Side chains at the interface with carbon monoxide dehydrogenase

A leucine on a helix of Caldivirga carbon monoxide dehydrogenase marks this site, a largely nonpolar patch that also takes in two loop prolines and the backbone of a strand. The binder is a helical miniprotein of 92 residues. All structures and binding outcomes here are computed predictions, with nothing measured in the lab.

Target sequence: MKLSGQKAWGGEVNLGNLWQLIEGNTLTLVKCVPDTSDIRQIGPQEFEFKIMVQMGPVRGTFNSRVKITSIDRDTGKVTMTLNSKGPGAVMDASITAIIGESGVTYDADVKLTGLLAAVGERIIRNYIDGKLNEFLNNLVKLAKTGQC

Starting binder: GPRLRRLLRRAHRIARQLRALLDSARAGNDSPAVRARLEDILFDLISTLWRVLQQMENEAGTGGDPAEAARNAAAAQRATELIQETRRHLDQ

Here is the predicted structure of the unmutated complex.
């Protein structure tokens, strides 16, 4: 399942500060991910956390791992993988973000298997699109104010 | 434990309801209203089965009757298969 989107900064932002956060320790970015808890750093650019998923009456928690796989400030490109496991469900994602002067764009490739996939692709897509938009809103706030 | 038994009883009730409606729909009693009803029951079963699977994981390794654990796993697998059948029908 392929997803993409973008968000303009909507005003003046300090990209230098944002890049310092991204290039150093990305814990601040992970804290901007909606519906997370129990965040734990397990490597320089690798984190574990719980993420709560709710698609209508279907509600559950994934145990998730995110890894920042590359950072290229010259092109504005950041790549990451997300590996999540719930009871009877697996979600894997590869995400590419381009951070530029006017805003951020992303492309994601998401594979969901197991019990939760039976909810249906349209509902899953709408849910994930909503959560990615929530994250982009938090990223814009981080870029403007230094916090989510 | 008692919580897992309660969840499995609920899952069994929902699965019977879903099986009956799905079989009727496949026999020609299908409509937009029936498909909406199938989807509602399907989501209720997915939600309940998620809780069943989580509770089975929580109780794993605490000791217990292996035969009961095997029966519970088989019941969960049958519910998973019914969920997959229902989704396939709704996607047609």
């Amino acid at each position: 399942m392929k997803l993409s989107g973008q968000k303009a900064w909507g005003g003046e932002v300090n990209l230098g500060n944002l890049w310092q956060l991204i290039e150093g320790n990305t814990l601040t970015l992970v804290k901007c991910v909606p519906d997370t808890s129990d965040i734990r750093q397990i490597g320089p650019q690798e984190f574990e956390f719980k993420i709560m998923v709710q698609m209508g009456p279907v509600r559950g928690t994934f145990n998730s791992r995110v890894k920042i796989t590359s950072i290229d400030r010259d092109t504005g490109k950041v790549t990451m993988t997300l590996n999540s496991k719930g009871p009877g469900a697996v979600m894997d994602a590869s995400i590419t973000a381009i951070i530029g002067e006017s805003g951020v764009t992303y492309d994601a490739d998401v594979k969901l298997t197991g019990l939760l996939a039976a909810v249906g692709e349209r509902i899953i897509r709408n849910y994930i699109d909503g959560k990615l938009n929530e994250f982009l809103n938090n990223l814009v706030k981080l870029a403007k104010t230094g916090q989510c | 434990g008692p919580r897992l038994r309660r969840l499995l009883r609920r899952a069994h009730r929902i699965a019977r309801q879903l099986r009956a409606l799905l079989d009727s729909a496949r026999a020609g009693n299908d409509s937009p209203a029936v498909r909406a009803r199938l989807e509602d029951i399907l989501f209720d079963l997915i939600s309940t089965l998620w809780r069943v699977l989580q509770q089975m994981e929580n109780e794993a390794g605490t000791g217990g009757d292996p035969a009961e654990a095997a029966r519970n796993a088989a019941a969960a697998q049958r519910a998973t298969e019914l969920i997959q059948e229902t989704r396939r029908h709704l996607d047609q």

Each candidate makes one replacement in the binder and is compared with the best design so far, on which it is built.

1. Q: Binder Trp50, on helix 2, spreads over target Gly60, Phe62, Gly86, Pro87, Ala89, Leu115 and Leu116. Would tryptophan 50 to valine tighten or loosen the grip? A: Neither, the prediction suggests. Valine keeps Pro87 and Leu115, and binder Ser47 gains target Pro57. The large ring seems dispensable, but the starting design stays.

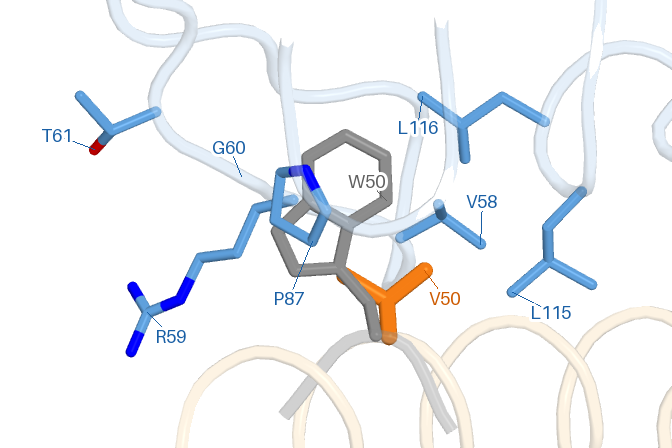
Tryptophan 50 to valine, with the old side chain gray, the new one orange, and target residues including Gly60, Pro87 and Leu115 blue. In every panel, a dashed line is a polar contact in that particular model; the text goes by what most predictions agree on, which may be fewer bonds.

2. Q: Binder Ser47, on helix 2, hydrogen-bonds to the backbone of target Pro57 and touches Val58. Does serine 47 to arginine hurt binding? A: No, it is predicted to help, and Arg47 is carried forward. Arginine rests against Pro57 without that bond. Binder Trp50 trades target Gly60 and Gly86 for Val58 and a hydrogen bond to the Arg59 backbone, so the benefit may be indirect.

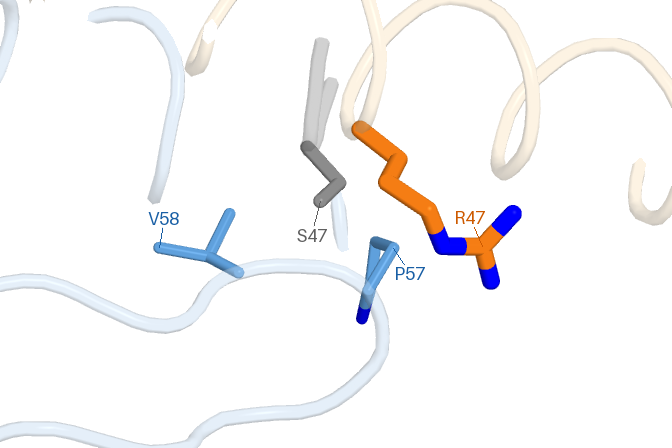
Serine 47 to arginine, beside target Pro57 and Val58.

3. Q: Binder Leu49, on helix 2, leans on target Leu115. Should the leucine 49 to alanine candidate bind worse than the best design so far? A: No, it is expected to bind about the same, and Leu49 stays. Alanine still reaches Leu115, so a methyl group may be enough for this contact.

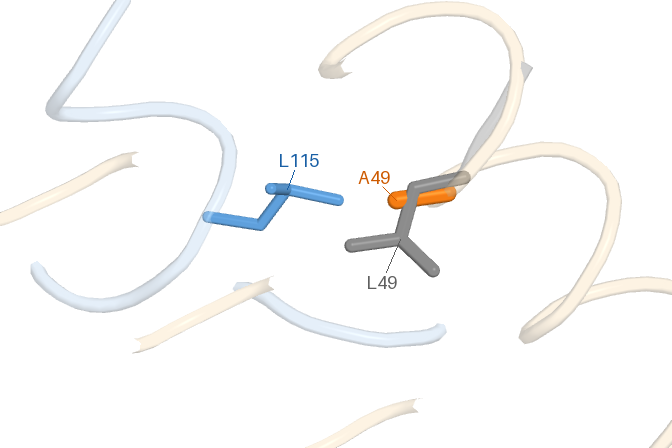
Leucine 49 to alanine, beside target Leu115.

4. Q: Binder Arg87, on helix 3, lies against target Ala118 and hydrogen-bonds to the backbone of Ala118 and Val119. Is arginine 87 to isoleucine an upgrade? A: No, it is a large predicted downgrade. The binder cannot be placed reliably, perhaps because isoleucine offers neither arginine's reach nor its polar tip.

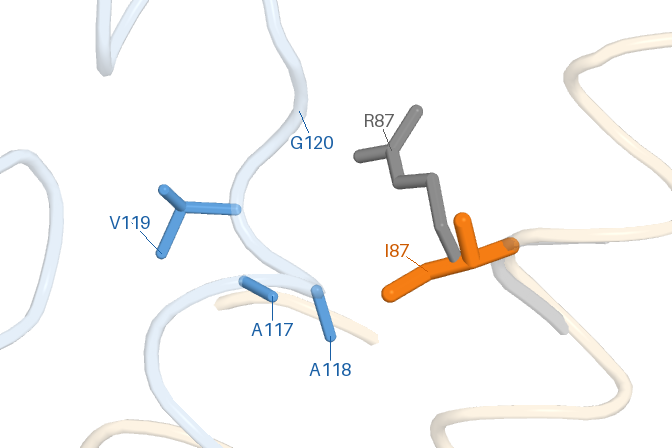
Arginine 87 to isoleucine, laid onto the earlier design's pose near target Ala118 and Val119.

5. Q: Binder Arg47 touches target Pro57. Is arginine 47 to isoleucine harmful or helpful to the complex? A: Very harmful, by the prediction. Isoleucine keeps Pro57, but neighbouring binder Ile46 loses it. A stiff, branched side chain may fit poorly here, though so small a contact change hardly explains the drop.

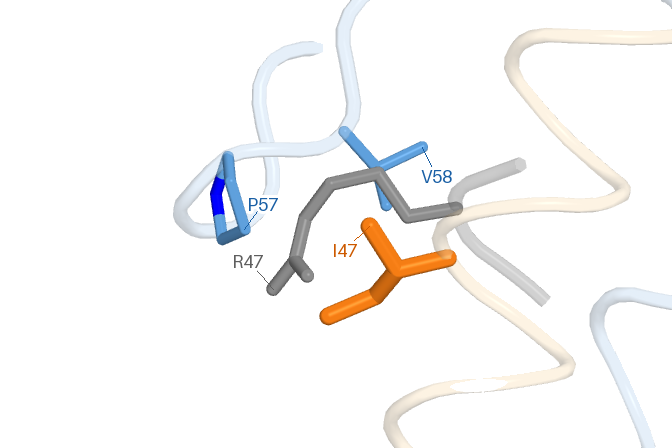
Arginine 47 to isoleucine, beside target Pro57 and Val58.

6. Q: Binder Ile46, on helix 2, nestles among target Pro57, Leu115, Ala118 and Val119. Would isoleucine 46 to tryptophan tighten or loosen the grip? A: Loosen it greatly, as modelled. No dependable arrangement of the complex emerges. The double ring is probably too bulky for this nonpolar space.

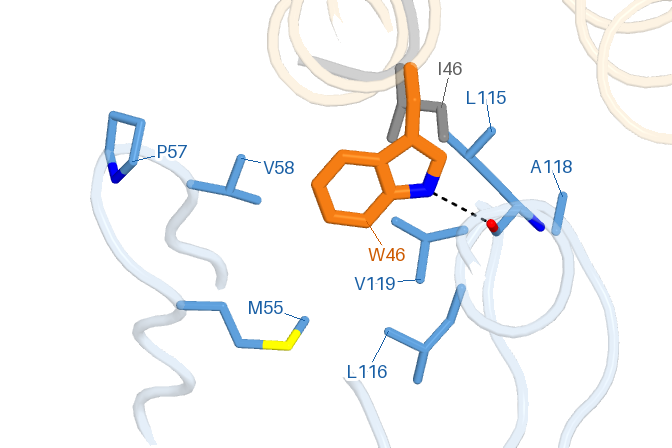
Isoleucine 46 to tryptophan, among target Pro57, Leu115, Ala118 and Val119.

7. Q: Binder Arg87 donates hydrogen bonds to the target backbone at Ala118 and Val119. Does arginine 87 to lysine hurt binding? A: Yes, it hurts predicted binding. Lysine only grazes target Ala117, Ala118 and Gly120, and binder Ile46 loses target Val119. Positive charge alone seems a poor substitute for arginine's broad guanidinium group.

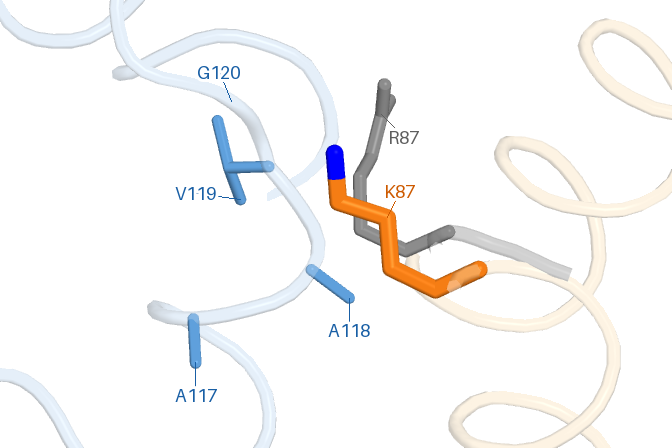
Arginine 87 to lysine, near target Ala117, Ala118, Val119 and Gly120.

8. Q: Binder Arg87 also presses against target Ala118. Should the arginine 87 to methionine candidate bind worse than the best design so far? A: Yes, it is expected to be far worse, and its position on the target is uncertain. Methionine is long and flexible, but its side chain cannot donate hydrogen bonds, which likely contributes.

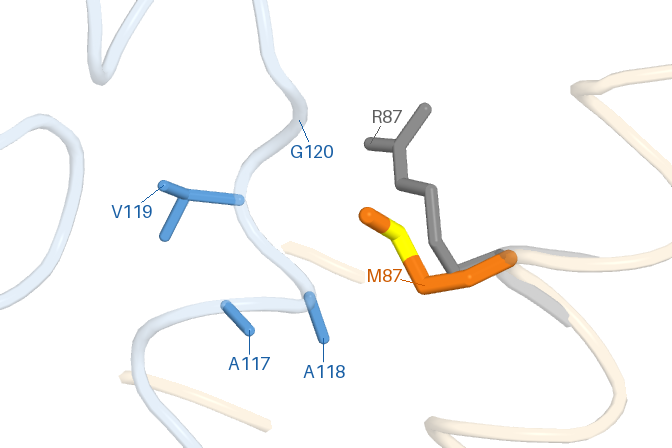
Arginine 87 to methionine, laid onto the earlier design's pose near target Ala118 and Val119.

9. Q: With Arg47 in the binder, its Trp50 contacts target Val58, Phe62, Pro87, Ala89 and Leu115 and bonds to the Arg59 backbone. Is tryptophan 50 to valine an upgrade here? A: Yes, it is a predicted upgrade, and Val50 is carried forward. Valine touches just Val58 and Pro87, while binder Ile46 loses target Val119 and binder Arg47 loses target Pro57. These contacts do not explain the gain, but comparison with candidate 1 suggests that it depends on Arg47.

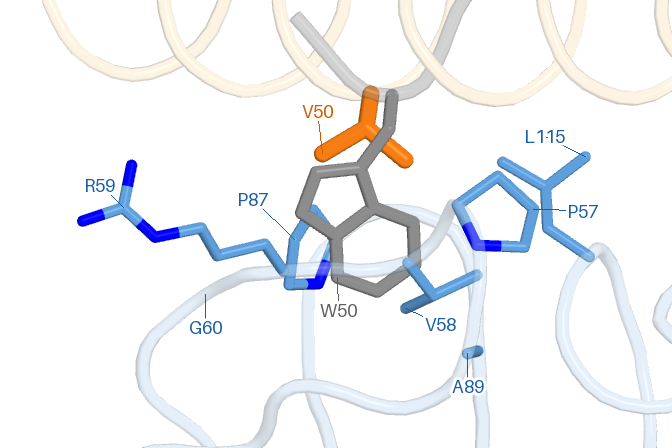
Tryptophan 50 to valine, near target Val58, Arg59, Pro87 and Leu115.

10. Q: Binder Phe43, on helix 2, covers target Pro57, Val119 and Ile123. Is phenylalanine 43 to valine harmful or helpful? A: Harmful to the modelled complex. Valine retains only Pro57, and is probably too short to cover the hydrophobic pair on the target helix.

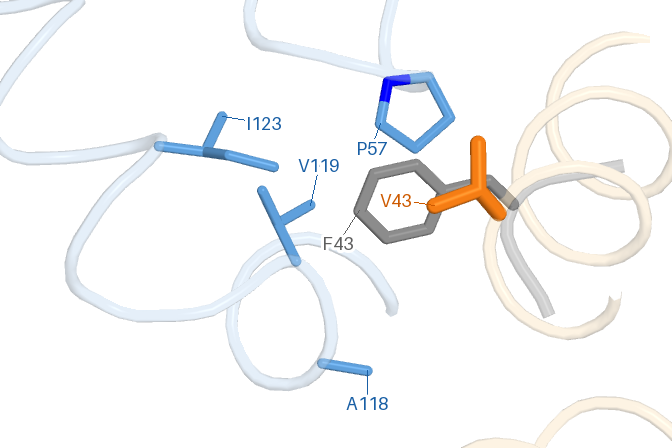
Phenylalanine 43 to valine, near target Pro57, Val119 and Ile123.

11. Q: Binder Leu53, on helix 2, meets target Pro87. Would leucine 53 to histidine tighten or loosen the grip? A: Tighten it, the prediction says, and His53 is carried forward. Histidine touches both Pro87 and Gly88 of the target, so its flat ring may suit this loop. Elsewhere, binder Arg47 regains target Pro57, and binder Ile83 eases away from target Leu115.

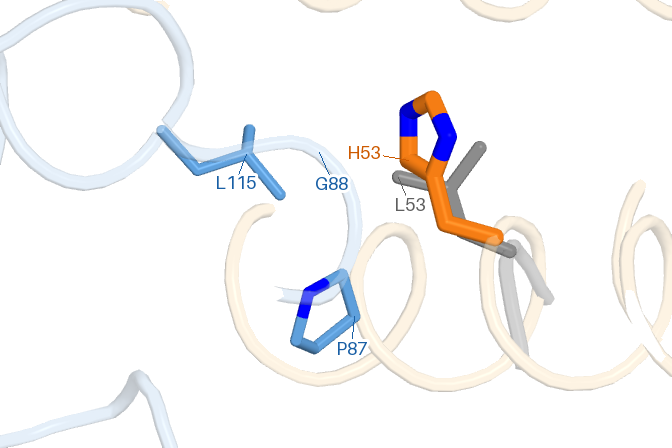
Leucine 53 to histidine, beside target Pro87 and Gly88.

12. Q: Binder Phe43 still spans target Pro57, Val119 and Ile123. Does phenylalanine 43 to tryptophan hurt binding? A: Yes, computed binding suffers. Tryptophan keeps those partners and adds target Val58, and binder Gln84 gains target Ala118. However, binder Ile46 shifts from target Pro57 and Ala118 to Val58 and Val119, and binder Arg47 loses Pro57. The larger ring may displace its neighbours.

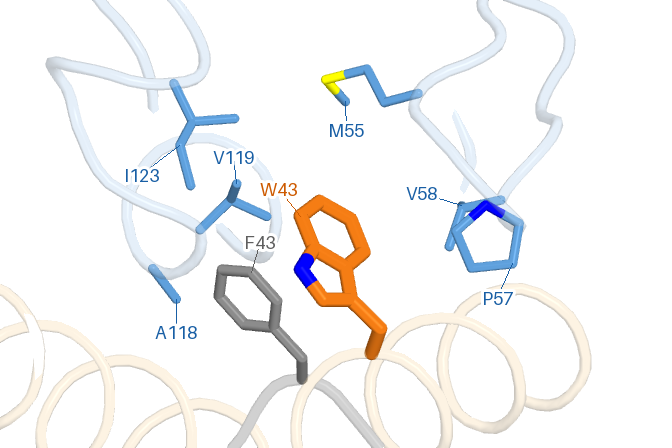
Phenylalanine 43 to tryptophan, near target Pro57, Val58, Val119 and Ile123.

13. Q: Binder Ala27, on helix 1, has no lasting contact with the target. Should the alanine 27 to glycine candidate bind worse? A: No, it is predicted to bind about the same, and Ala27 stays. Glycine finds no regular partner either, as fits a position away from the interface.

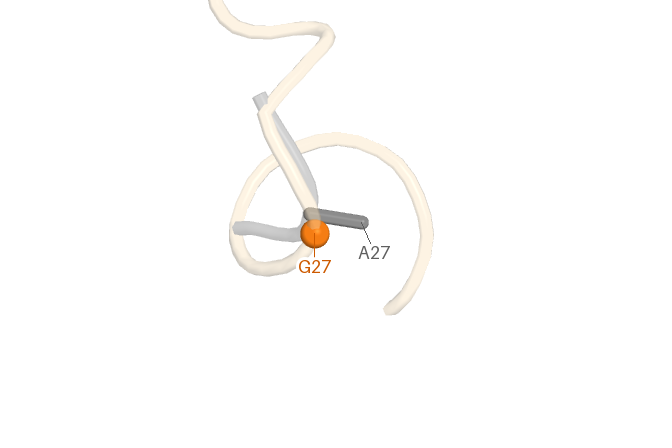
Alanine 27 to glycine, with no target residue close enough to draw.

14. Q: Binder Gln54, on helix 2, touches target Pro87 and hydrogen-bonds to the Arg59 backbone. Is glutamine 54 to methionine an upgrade? A: No, it is a sideways move in predicted binding, and Gln54 stays. Methionine keeps Pro87 and gives up the bond, which apparently contributes little.

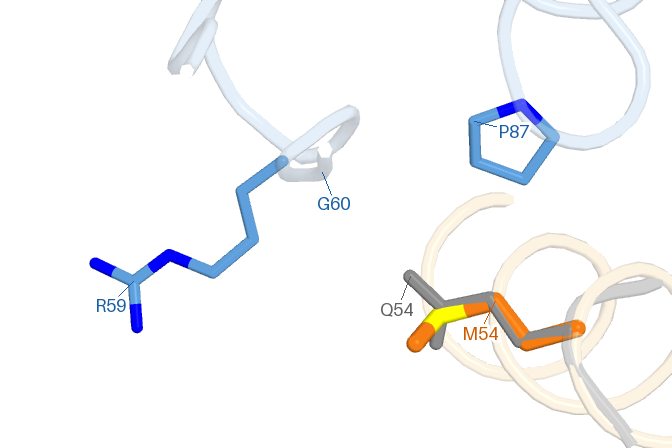
Glutamine 54 to methionine, near target Arg59, Gly60 and Pro87.

15. Q: Binder Leu49 still sits against target Leu115. Is leucine 49 to isoleucine harmful or helpful? A: It is predicted to be very harmful, leaving no trustworthy placement of the binder. Since alanine is tolerated in an earlier design, the trouble may be shape: isoleucine branches next to the backbone and could crowd this spot.

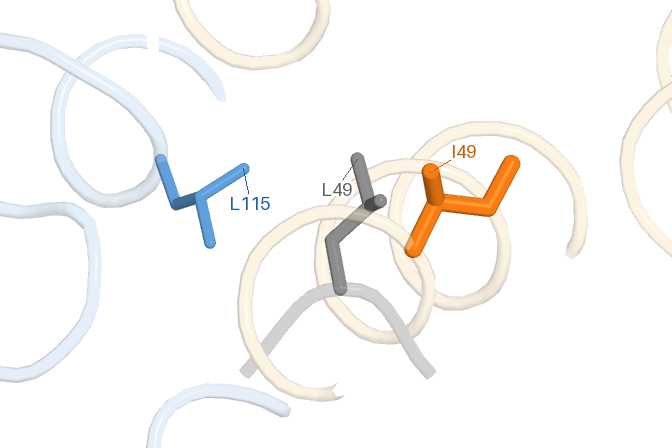
Leucine 49 to isoleucine, laid onto the earlier design's pose beside target Leu115.

16. Q: In the binder carrying Val50 and His53, Arg87 still bonds to target Ala118 and Val119. Would arginine 87 to methionine tighten or loosen this grip? A: Loosen it sharply, as computed. Methionine touches Ala118 without either bond. Binder Val50 also loses target Val58, and binder Gln54 its bond to target Arg59, suggesting that the disturbance spreads to helix 2.

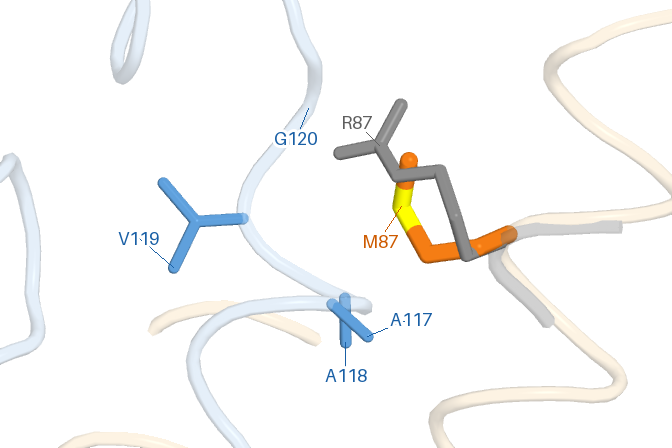
Arginine 87 to methionine, near target Ala118 and Val119.

17. Q: Binder Arg87 reaches the backbone of target Ala118 and Val119 with a long side chain. Does arginine 87 to asparagine hurt binding? A: Yes, predicted binding falls steeply. Asparagine makes both hydrogen bonds, and binder Gln84 gains target Ala118. Yet binder Ile46, Val50 and Gln54 lose their links to target Ala118, Val58 and Arg59, respectively. Bonding through a short, neutral side chain may pull the rest of the interface out of position.

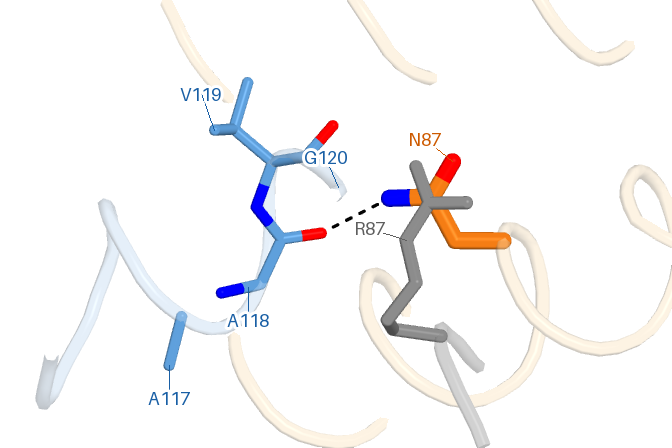
Arginine 87 to asparagine, near target Ala118 and Val119.

18. Q: Binder Ile83, on helix 3, lightly brushes target Leu115 and Ala118. Should the isoleucine 83 to alanine candidate bind worse than the best design so far? A: No, it is expected to bind better, and Ala83 is kept. Alanine only skims Ala118, but binder Ile46 gains target Leu115 and binder Gln84 gains target Ala117. Removing bulk probably lets these residues settle closer.

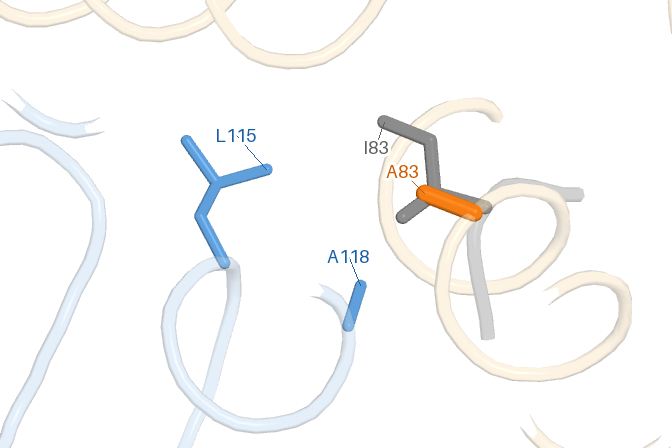
Isoleucine 83 to alanine, near target Leu115 and Ala118.

The best design overall is candidate 18, which combines serine 47 to arginine, tryptophan 50 to valine, leucine 53 to histidine and isoleucine 83 to alanine. It is predicted to bind far better than the start, with a confidently modelled interface.

Final binder: GPRLRRLLRRAHRIARQLRALLDSARAGNDSPAVRARLEDILFDLIRTLVRVHQQMENEAGTGGDPAEAARNAAAAQRATELAQETRRHLDQ

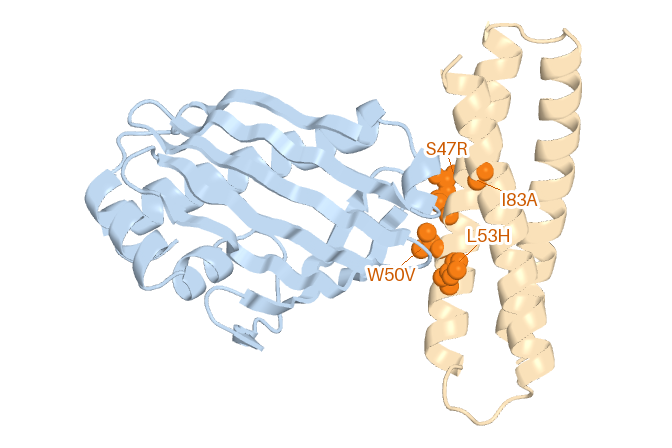
The whole final complex, with the target pale blue, the binder pale orange, and side chains that differ from the start as orange spheres.

Against this target, the predictions favor arginine at binder position 87, bonded to the backbone of target Ala118 and Val119. Charge, length or hydrogen bonding alone does not appear to replace it. Nearby they favor a small residue at binder position 83, in a design where binder Thr80 meets target Gly114 and Leu115, and binder Gln84 bonds to the Gly114 backbone.

On binder helix 2, they favor Phe43 and Ile46 over the nonpolar surface between target Pro57 and the Leu115 helix, with binder Arg47 beside that proline. Binder Val50, in the company of Arg47, and His53 suit the loop around target Pro87. Alanine at binder position 49 and methionine at 54 are tolerated. The replacements to avoid, by these predictions, are tryptophan at 43 or 46, valine at 43, isoleucine at 47 or 49, and every tested substitute for Arg87.